An antibody that settles against the strands and loops of a small domain faces a problem of mixed chemistry. Nonpolar side chains lie beside charged ones and exposed backbone, and every polar group that is covered gives up water and needs a partner in exchange. Our target is a CUB domain-containing protein from Nippostrongylus brasiliensis, possibly just one domain of it, and our binder is an antibody Fv. All structures and binding effects here are inferred by computation, not observed.

Target sequence: MQSLAVRVGYGNSMRDDFDLCHYWIKAQPGKKVQVTIRQISYGYGIDGCVFGGVELKPAKNATTPGYRFCNHNDKEKVITSEGELMPVTVFGRASVMQTILMYKAI

Starting binder: VH: EVKLVESGGGLVKPGGSLKLSCAASGFTLSSYYMSWVRQTADKRLEWVASIINGGYTYYSGSVKGRFTISRDIARNILYLQMSSLRSEDTAMYYCAREQFRQFALDHWGQGTLVTVSS VL: DVVVTQTPLSLPVSLGDQASISCRSSEVARDPDGNALIEWYLQKPGQSPKLLIYKASNRYPGVPDRFSGSGSGTDFTLKISRVEAEDLGVYYCFDANIEEPKFGGGTKLEIK

Numbering runs sequentially along each chain. Each trial modifies the best design so far, called the incumbent. At first this is the starting binder, which cannot be placed on the target with confidence.

## Trial 1: CDR-H2 and CDR-L1

With serine in place of heavy-chain Tyr58 and asparagine in place of light-chain Pro32, predicted affinity falls. One substitution removes an aromatic ring and the other frees a constrained backbone. Neither design has a reliable pose, so contacts cannot explain the loss, and the starting binder stays.

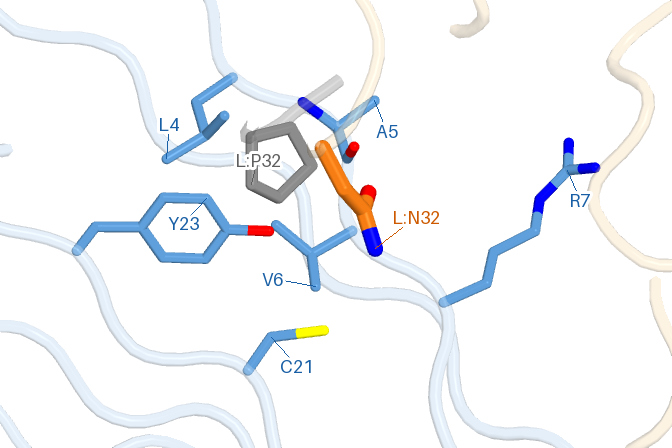
Asparagine in place of light-chain Pro32 near target Leu4, Val6 and Cys21, with the old side chain gray, the new one orange and target residues blue. The close-ups each come from a single predicted structure, whose polar contacts are dashed; a bond that most other predictions lack is treated as absent in the text.

## Trial 2: CDR-H3 and CDR-L1

Threonine in place of heavy-chain Glu98, together with methionine in place of light-chain Arg30, is predicted to be unfavorable for binding. Both remove a charge, but the pose remains uncertain and we cannot tell which matters. Neither is kept.

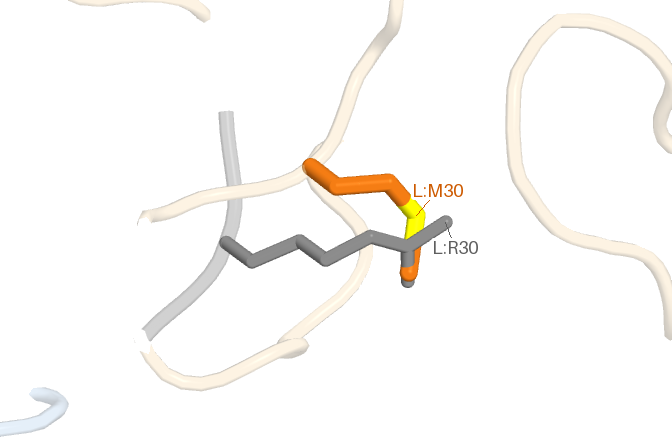
Methionine in place of light-chain Arg30, with the old binder laid onto the new pose and no target residue near enough to draw.

## Trial 3: CDR-H3

The next variant has isoleucine in place of heavy-chain Phe103, and its computed affinity is lower than the incumbent's. A flat ring gives way to a branched aliphatic group, though without a dependable pose no contact accounts for the result. Phenylalanine stays.

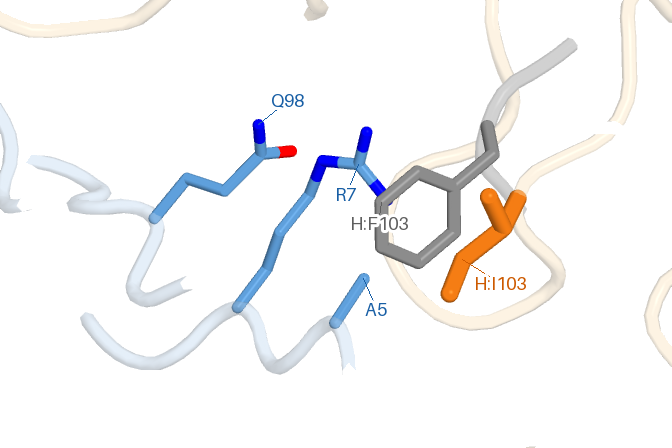
Isoleucine in place of heavy-chain Phe103, with target Ala5, Arg7 and Gln98.

## Trial 4: CDR-L1

The variant with methionine in place of light-chain Ala29 is a keeper, predicted to bind better. A confident pose now emerges, with the methionine lying against target Ser3, Ala5 and Ile100. Its long, flexible, nonpolar side chain plausibly covers a patch that alanine's methyl group cannot reach. This becomes the incumbent.

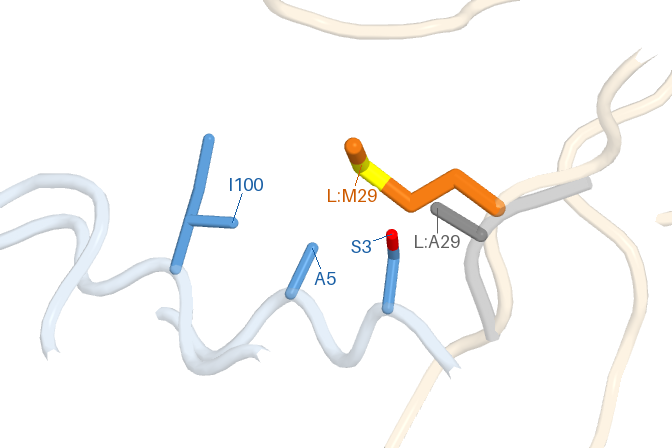
Methionine in place of light-chain Ala29, with target Ser3, Ala5 and Ile100.

## Trial 5: CDR-H1 and CDR-L3

With leucine in place of heavy-chain Thr28 and asparagine in place of light-chain Ile98, predicted affinity falls sharply. In the incumbent, the threonine only grazes target Asn12, while the isoleucine rests against target Gln98 and Ile100. The variant has no trustworthy pose. Putting a polar amide at a nonpolar contact is a likely cause, but the two substitutions are not separated, and both are discarded.

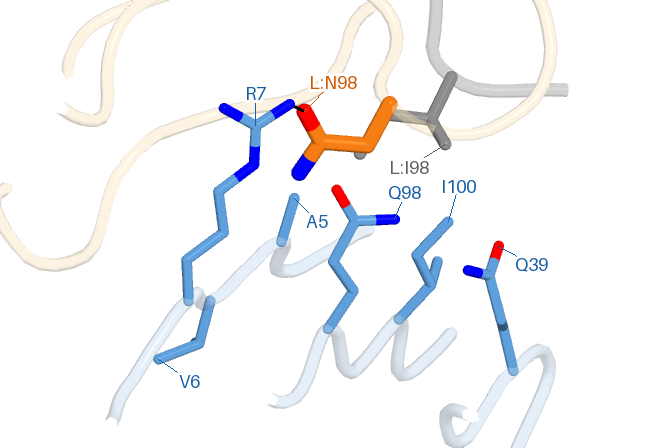
Asparagine in place of light-chain Ile98, with target Ala5, Gln98 and Ile100.

## Trial 6: CDR-H2

Valine in place of heavy-chain Gly54 is predicted to be about neutral for binding. Glycine brushes target Tyr42, and valine makes similarly faint contact with target Ser95 and Val96. There seems to be room for a small side chain but little for it to gain. The incumbent keeps glycine.

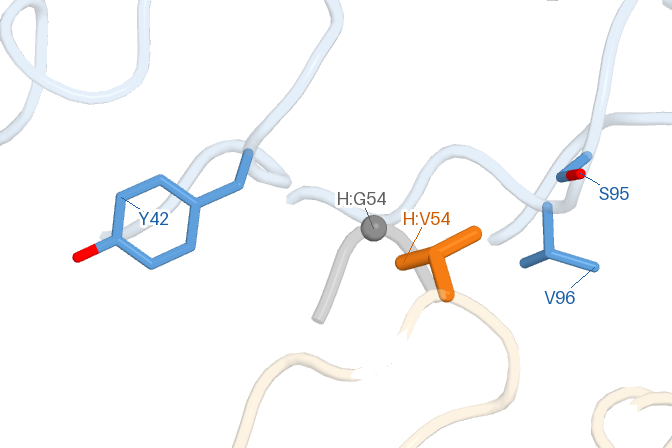
Valine in place of heavy-chain Gly54, with target Tyr42, Ser95 and Val96.

## Trial 7: CDR-H1, CDR-H2 and CDR-L3

This variant carries glutamine in place of heavy-chain Ser30, leucine in place of heavy-chain Ile52 and leucine in place of light-chain Ile98; its computed affinity exceeds the incumbent's. Heavy-chain position 30 trades a hydrogen bond to target Asn12 for packing against it, and heavy-chain position 52 stays against target Gln98. The light-chain leucine keeps its contacts with target Gln98 and Ile100, reaches target Ala5, and adds a backbone hydrogen bond to target Gln98.

Elsewhere, heavy-chain Tyr56 meets target Ser41, heavy-chain Tyr58 loses its hydrogen bond and packing with target Gln39, and heavy-chain Phe103 leaves target Ala5. Moving a branch point, as from isoleucine to leucine, may improve fit without changing polarity, but no substitution can take sole credit. All three go forward.

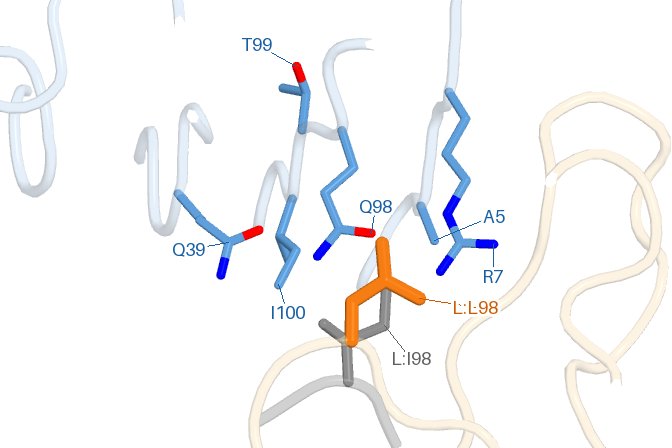
Leucine in place of light-chain Ile98, with target Ala5, Gln98 and Ile100.

## Trial 8: CDR-H1, CDR-H2 and CDR-L1

The variant with tyrosine in place of both heavy-chain Ser31 and heavy-chain Asn53, and leucine in place of light-chain Asp31, is dropped, as it is predicted to bind far worse. In the incumbent, the serine hydrogen-bonds to target Asn12. The asparagine bonds to the backbone of target Tyr10, Gly11 and Val96 and also lies against that valine, while the aspartate skims target Leu4 and Ala5.

The variant cannot be placed reliably. Bulky rings probably cannot reproduce such close polar contacts, although the light-chain substitution may also be responsible.

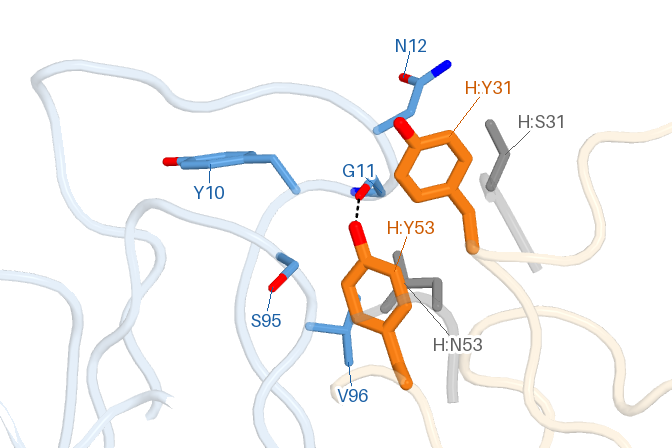
Tyrosines in place of heavy-chain Asn53 and Ser31, with target Tyr10, Gly11, Asn12 and Val96.

## Trial 9: CDR-H1 and CDR-H2

With glutamate in place of heavy-chain Gln30 and histidine in place of heavy-chain Gly54, modelled affinity falls. Yet the glutamate keeps the packing against target Asn12 and adds a hydrogen bond to it. The histidine firms up glycine's faint contacts with target Tyr42 and Ser95, and hydrogen-bonds to the latter.

These contacts do not explain the loss. One possibility is that stripping water from the new polar groups costs more than their bonds return. The incumbent stands.

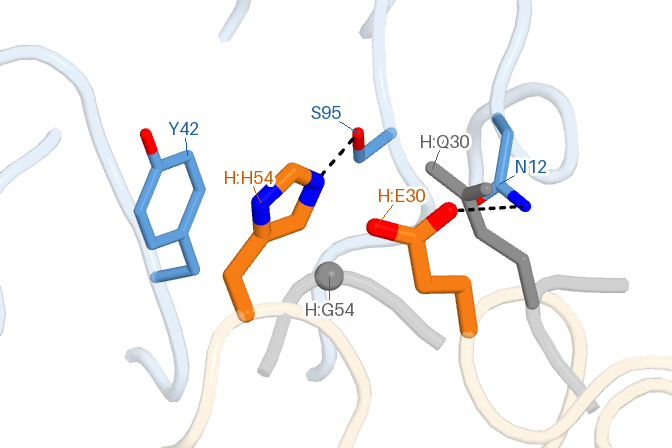
Histidine in place of heavy-chain Gly54 and glutamate in place of heavy-chain Gln30, with target Asn12, Tyr42 and Ser95.

## Trial 10: CDR-H3

Glycine in place of heavy-chain Phe100 is computed to be unfavorable for binding. The backbone hydrogen bond to target Arg7 survives, but the ring's contact with target Val96 goes, and a new contact between heavy-chain Tyr56 and target Gln39 does not compensate. This suggests that the side chain contributes in its own right, and phenylalanine is retained.

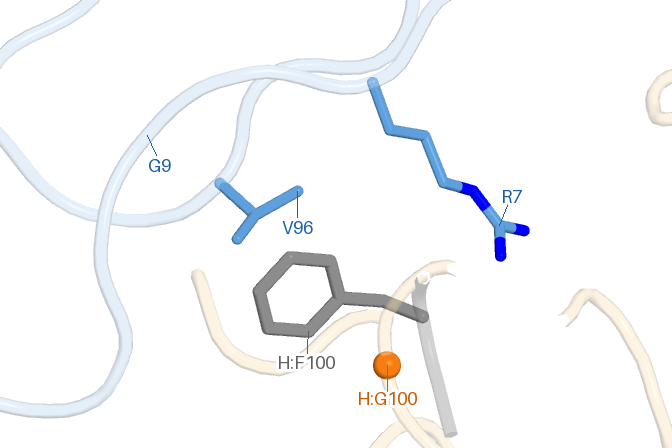
Glycine in place of heavy-chain Phe100, with target Arg7, Gly9 and Val96.

## Trial 11: three heavy-chain loops

Here the heavy chain has proline in place of Thr28, phenylalanine in place of Gly54 and histidine in place of Phe103; predicted affinity is far below the incumbent's. Heavy-chain Thr28 and Gly54 touch the target only lightly in the incumbent, whereas heavy-chain Phe103 lies against target Arg7. No credible pose remains. Backbone restriction, crowding or a poorer partner for the arginine could each contribute, and all three substitutions are rejected.

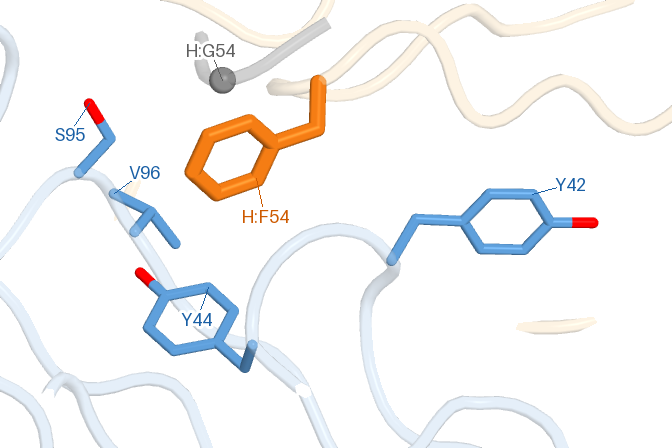
Phenylalanine in place of heavy-chain Gly54, with target Tyr42, Tyr44, Ser95 and Val96.

## Trial 12: CDR-H3

The variant with glutamate in place of heavy-chain Phe100 is predicted to bind worse and is set aside. The backbone bond to target Arg7 is lost, and packing against target Val96 dwindles to slight contact with it and target Gly11. Glutamate forms no salt bridge with the arginine, although heavy-chain Arg101 gains a hydrogen bond to the backbone of target Gly9. Taken with the glycine result, this suggests that the position needs nonpolar bulk.

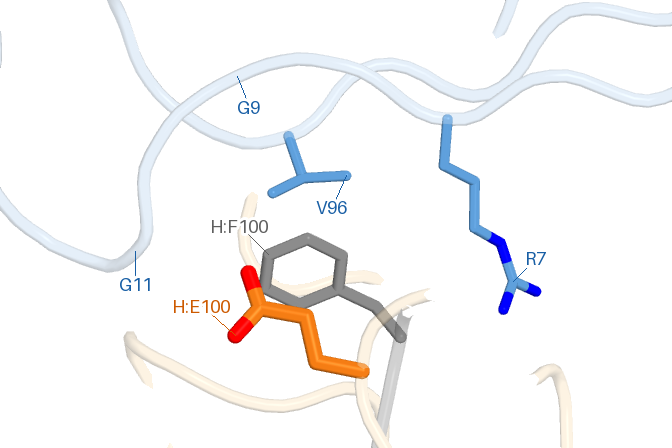
Glutamate in place of heavy-chain Phe100, with target Arg7, Gly9, Gly11 and Val96.

## Trial 13: CDR-L1

With phenylalanine in place of light-chain Leu37, predicted affinity drops steeply. The leucine is only at the fringe of target Ala5, yet the variant loses its confident pose. So slight a contact cannot explain this; perhaps the larger ring disturbs the antibody's own loop packing. Leucine stays.

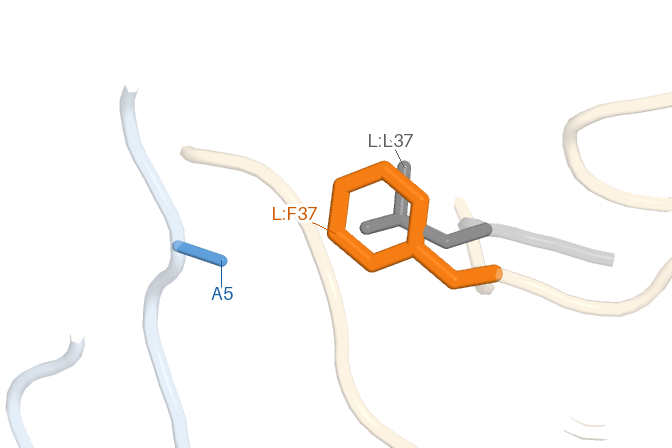
Phenylalanine in place of light-chain Leu37, with target Ala5.

## Trial 14: CDR-L1

Asparagine in place of light-chain Asp31 is predicted to be strongly unfavorable for binding. Aspartate has only glancing contact with target Leu4 and Ala5, but with the similarly sized amide the pose becomes uncertain. The carboxylate may help hold the loop in shape, which would also fit the leucine variant in trial 8, though the contacts do not show this. Aspartate is kept.

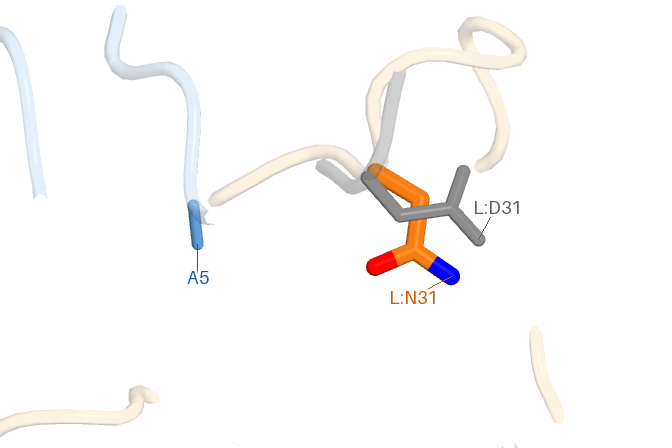
Asparagine in place of light-chain Asp31, with target Ala5.

## Trial 15: CDR-H1

With phenylalanine in place of heavy-chain Tyr33, the variant has higher computed affinity than the incumbent. Both rings sit against target Arg7 and Val96, so the contacts alone do not explain the gain. The tyrosine makes no hydrogen bond to the target, and removing its hydroxyl may spare the cost of burying an unpaired polar group. This variant takes over.

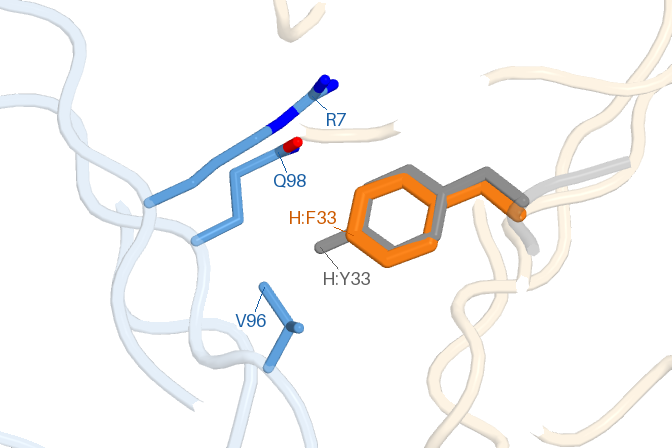
Phenylalanine in place of heavy-chain Tyr33, with target Arg7, Val96 and Gln98.

## Trial 16: CDR-H2 and CDR-L3

The variant with threonine in place of heavy-chain Tyr58 and serine in place of light-chain Glu100 is kept, since it is predicted to bind better. The tyrosine's marginal contact with target Gln98 disappears, and neither new residue touches the target consistently, nor does the old glutamate. Light-chain Leu98 even loses its backbone bond to target Gln98. The benefit is presumably indirect and cannot be assigned to either substitution.

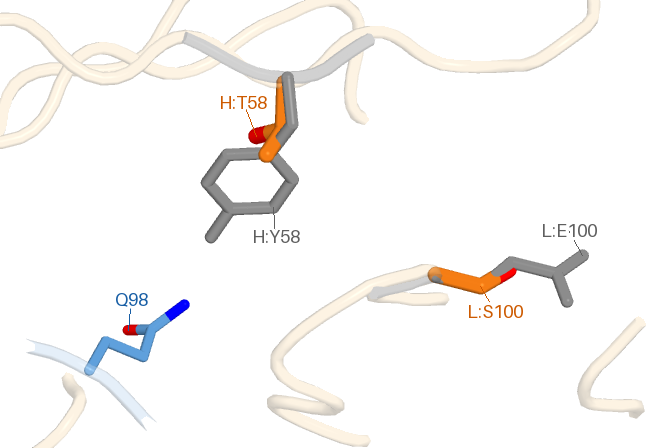
Threonine in place of heavy-chain Tyr58 and serine in place of light-chain Glu100, with target Gln98.

## What the target wants

The best design overall comes from trial 16. It has a confidently modelled interface and is predicted to bind far better than the start. It carries heavy-chain Gln30, Phe33, Leu52 and Thr58, with light-chain Met29, Leu98 and Ser100.

Final binder: VH: EVKLVESGGGLVKPGGSLKLSCAASGFTLQSYFMSWVRQTADKRLEWVASILNGGYTTYSGSVKGRFTISRDIARNILYLQMSSLRSEDTAMYYCAREQFRQFALDHWGQGTLVTVSS VL: DVVVTQTPLSLPVSLGDQASISCRSSEVMRDPDGNALIEWYLQKPGQSPKLLIYKASNRYPGVPDRFSGSGSGTDFTLKISRVEAEDLGVYYCFDANLESPKFGGGTKLEIK

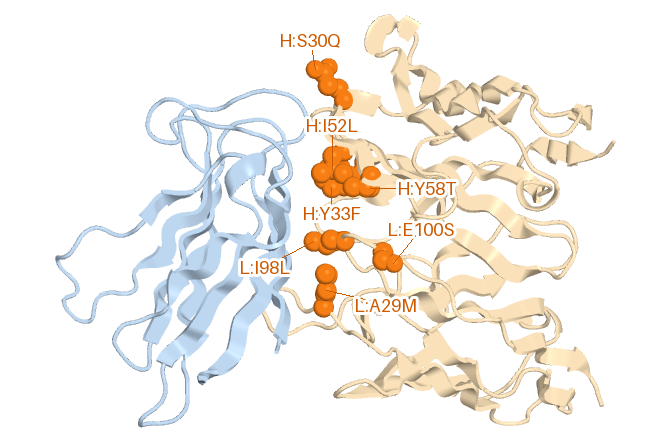
The whole final complex, with the target pale blue, the binder pale orange and the side chains that differ from the start as orange spheres.

The predictions favor nonpolar cover in two areas. Heavy-chain Phe33 and Phe100 lie against target Arg7 and Val96, with heavy-chain Phe103 also on the arginine, and other residues tried at these positions fare worse. Flexible or branched aliphatic groups suit target Ala5 and Ile100, which light-chain Met29 and Leu98 cover. Nearby, light-chain Pro32 meets target Leu4, Val6 and Cys21, and heavy-chain Leu52 meets target Gln98.

The favored design also gives polar groups specific partners. Heavy-chain Asn53 bonds to the backbone of target Tyr10, Gly11 and Val96, heavy-chain Ser31 bonds to target Asn12, and light-chain Arg30 pairs backbone to backbone with target Ala5. Salt bridges join heavy-chain Glu98 to target Arg7, heavy-chain Arg101 to target Asp19, and light-chain Glu99 to target Arg38. None of these residues is tested alone.

The predictions argue against removing the ring at heavy-chain Phe100, enlarging light-chain Leu37 to phenylalanine, or neutralizing light-chain Asp31, even though the last two scarcely contact the target. Less certainly, because these substitutions come in combinations, they discourage rings at heavy-chain positions 31, 53 and 54 and a polar side chain at light-chain position 98.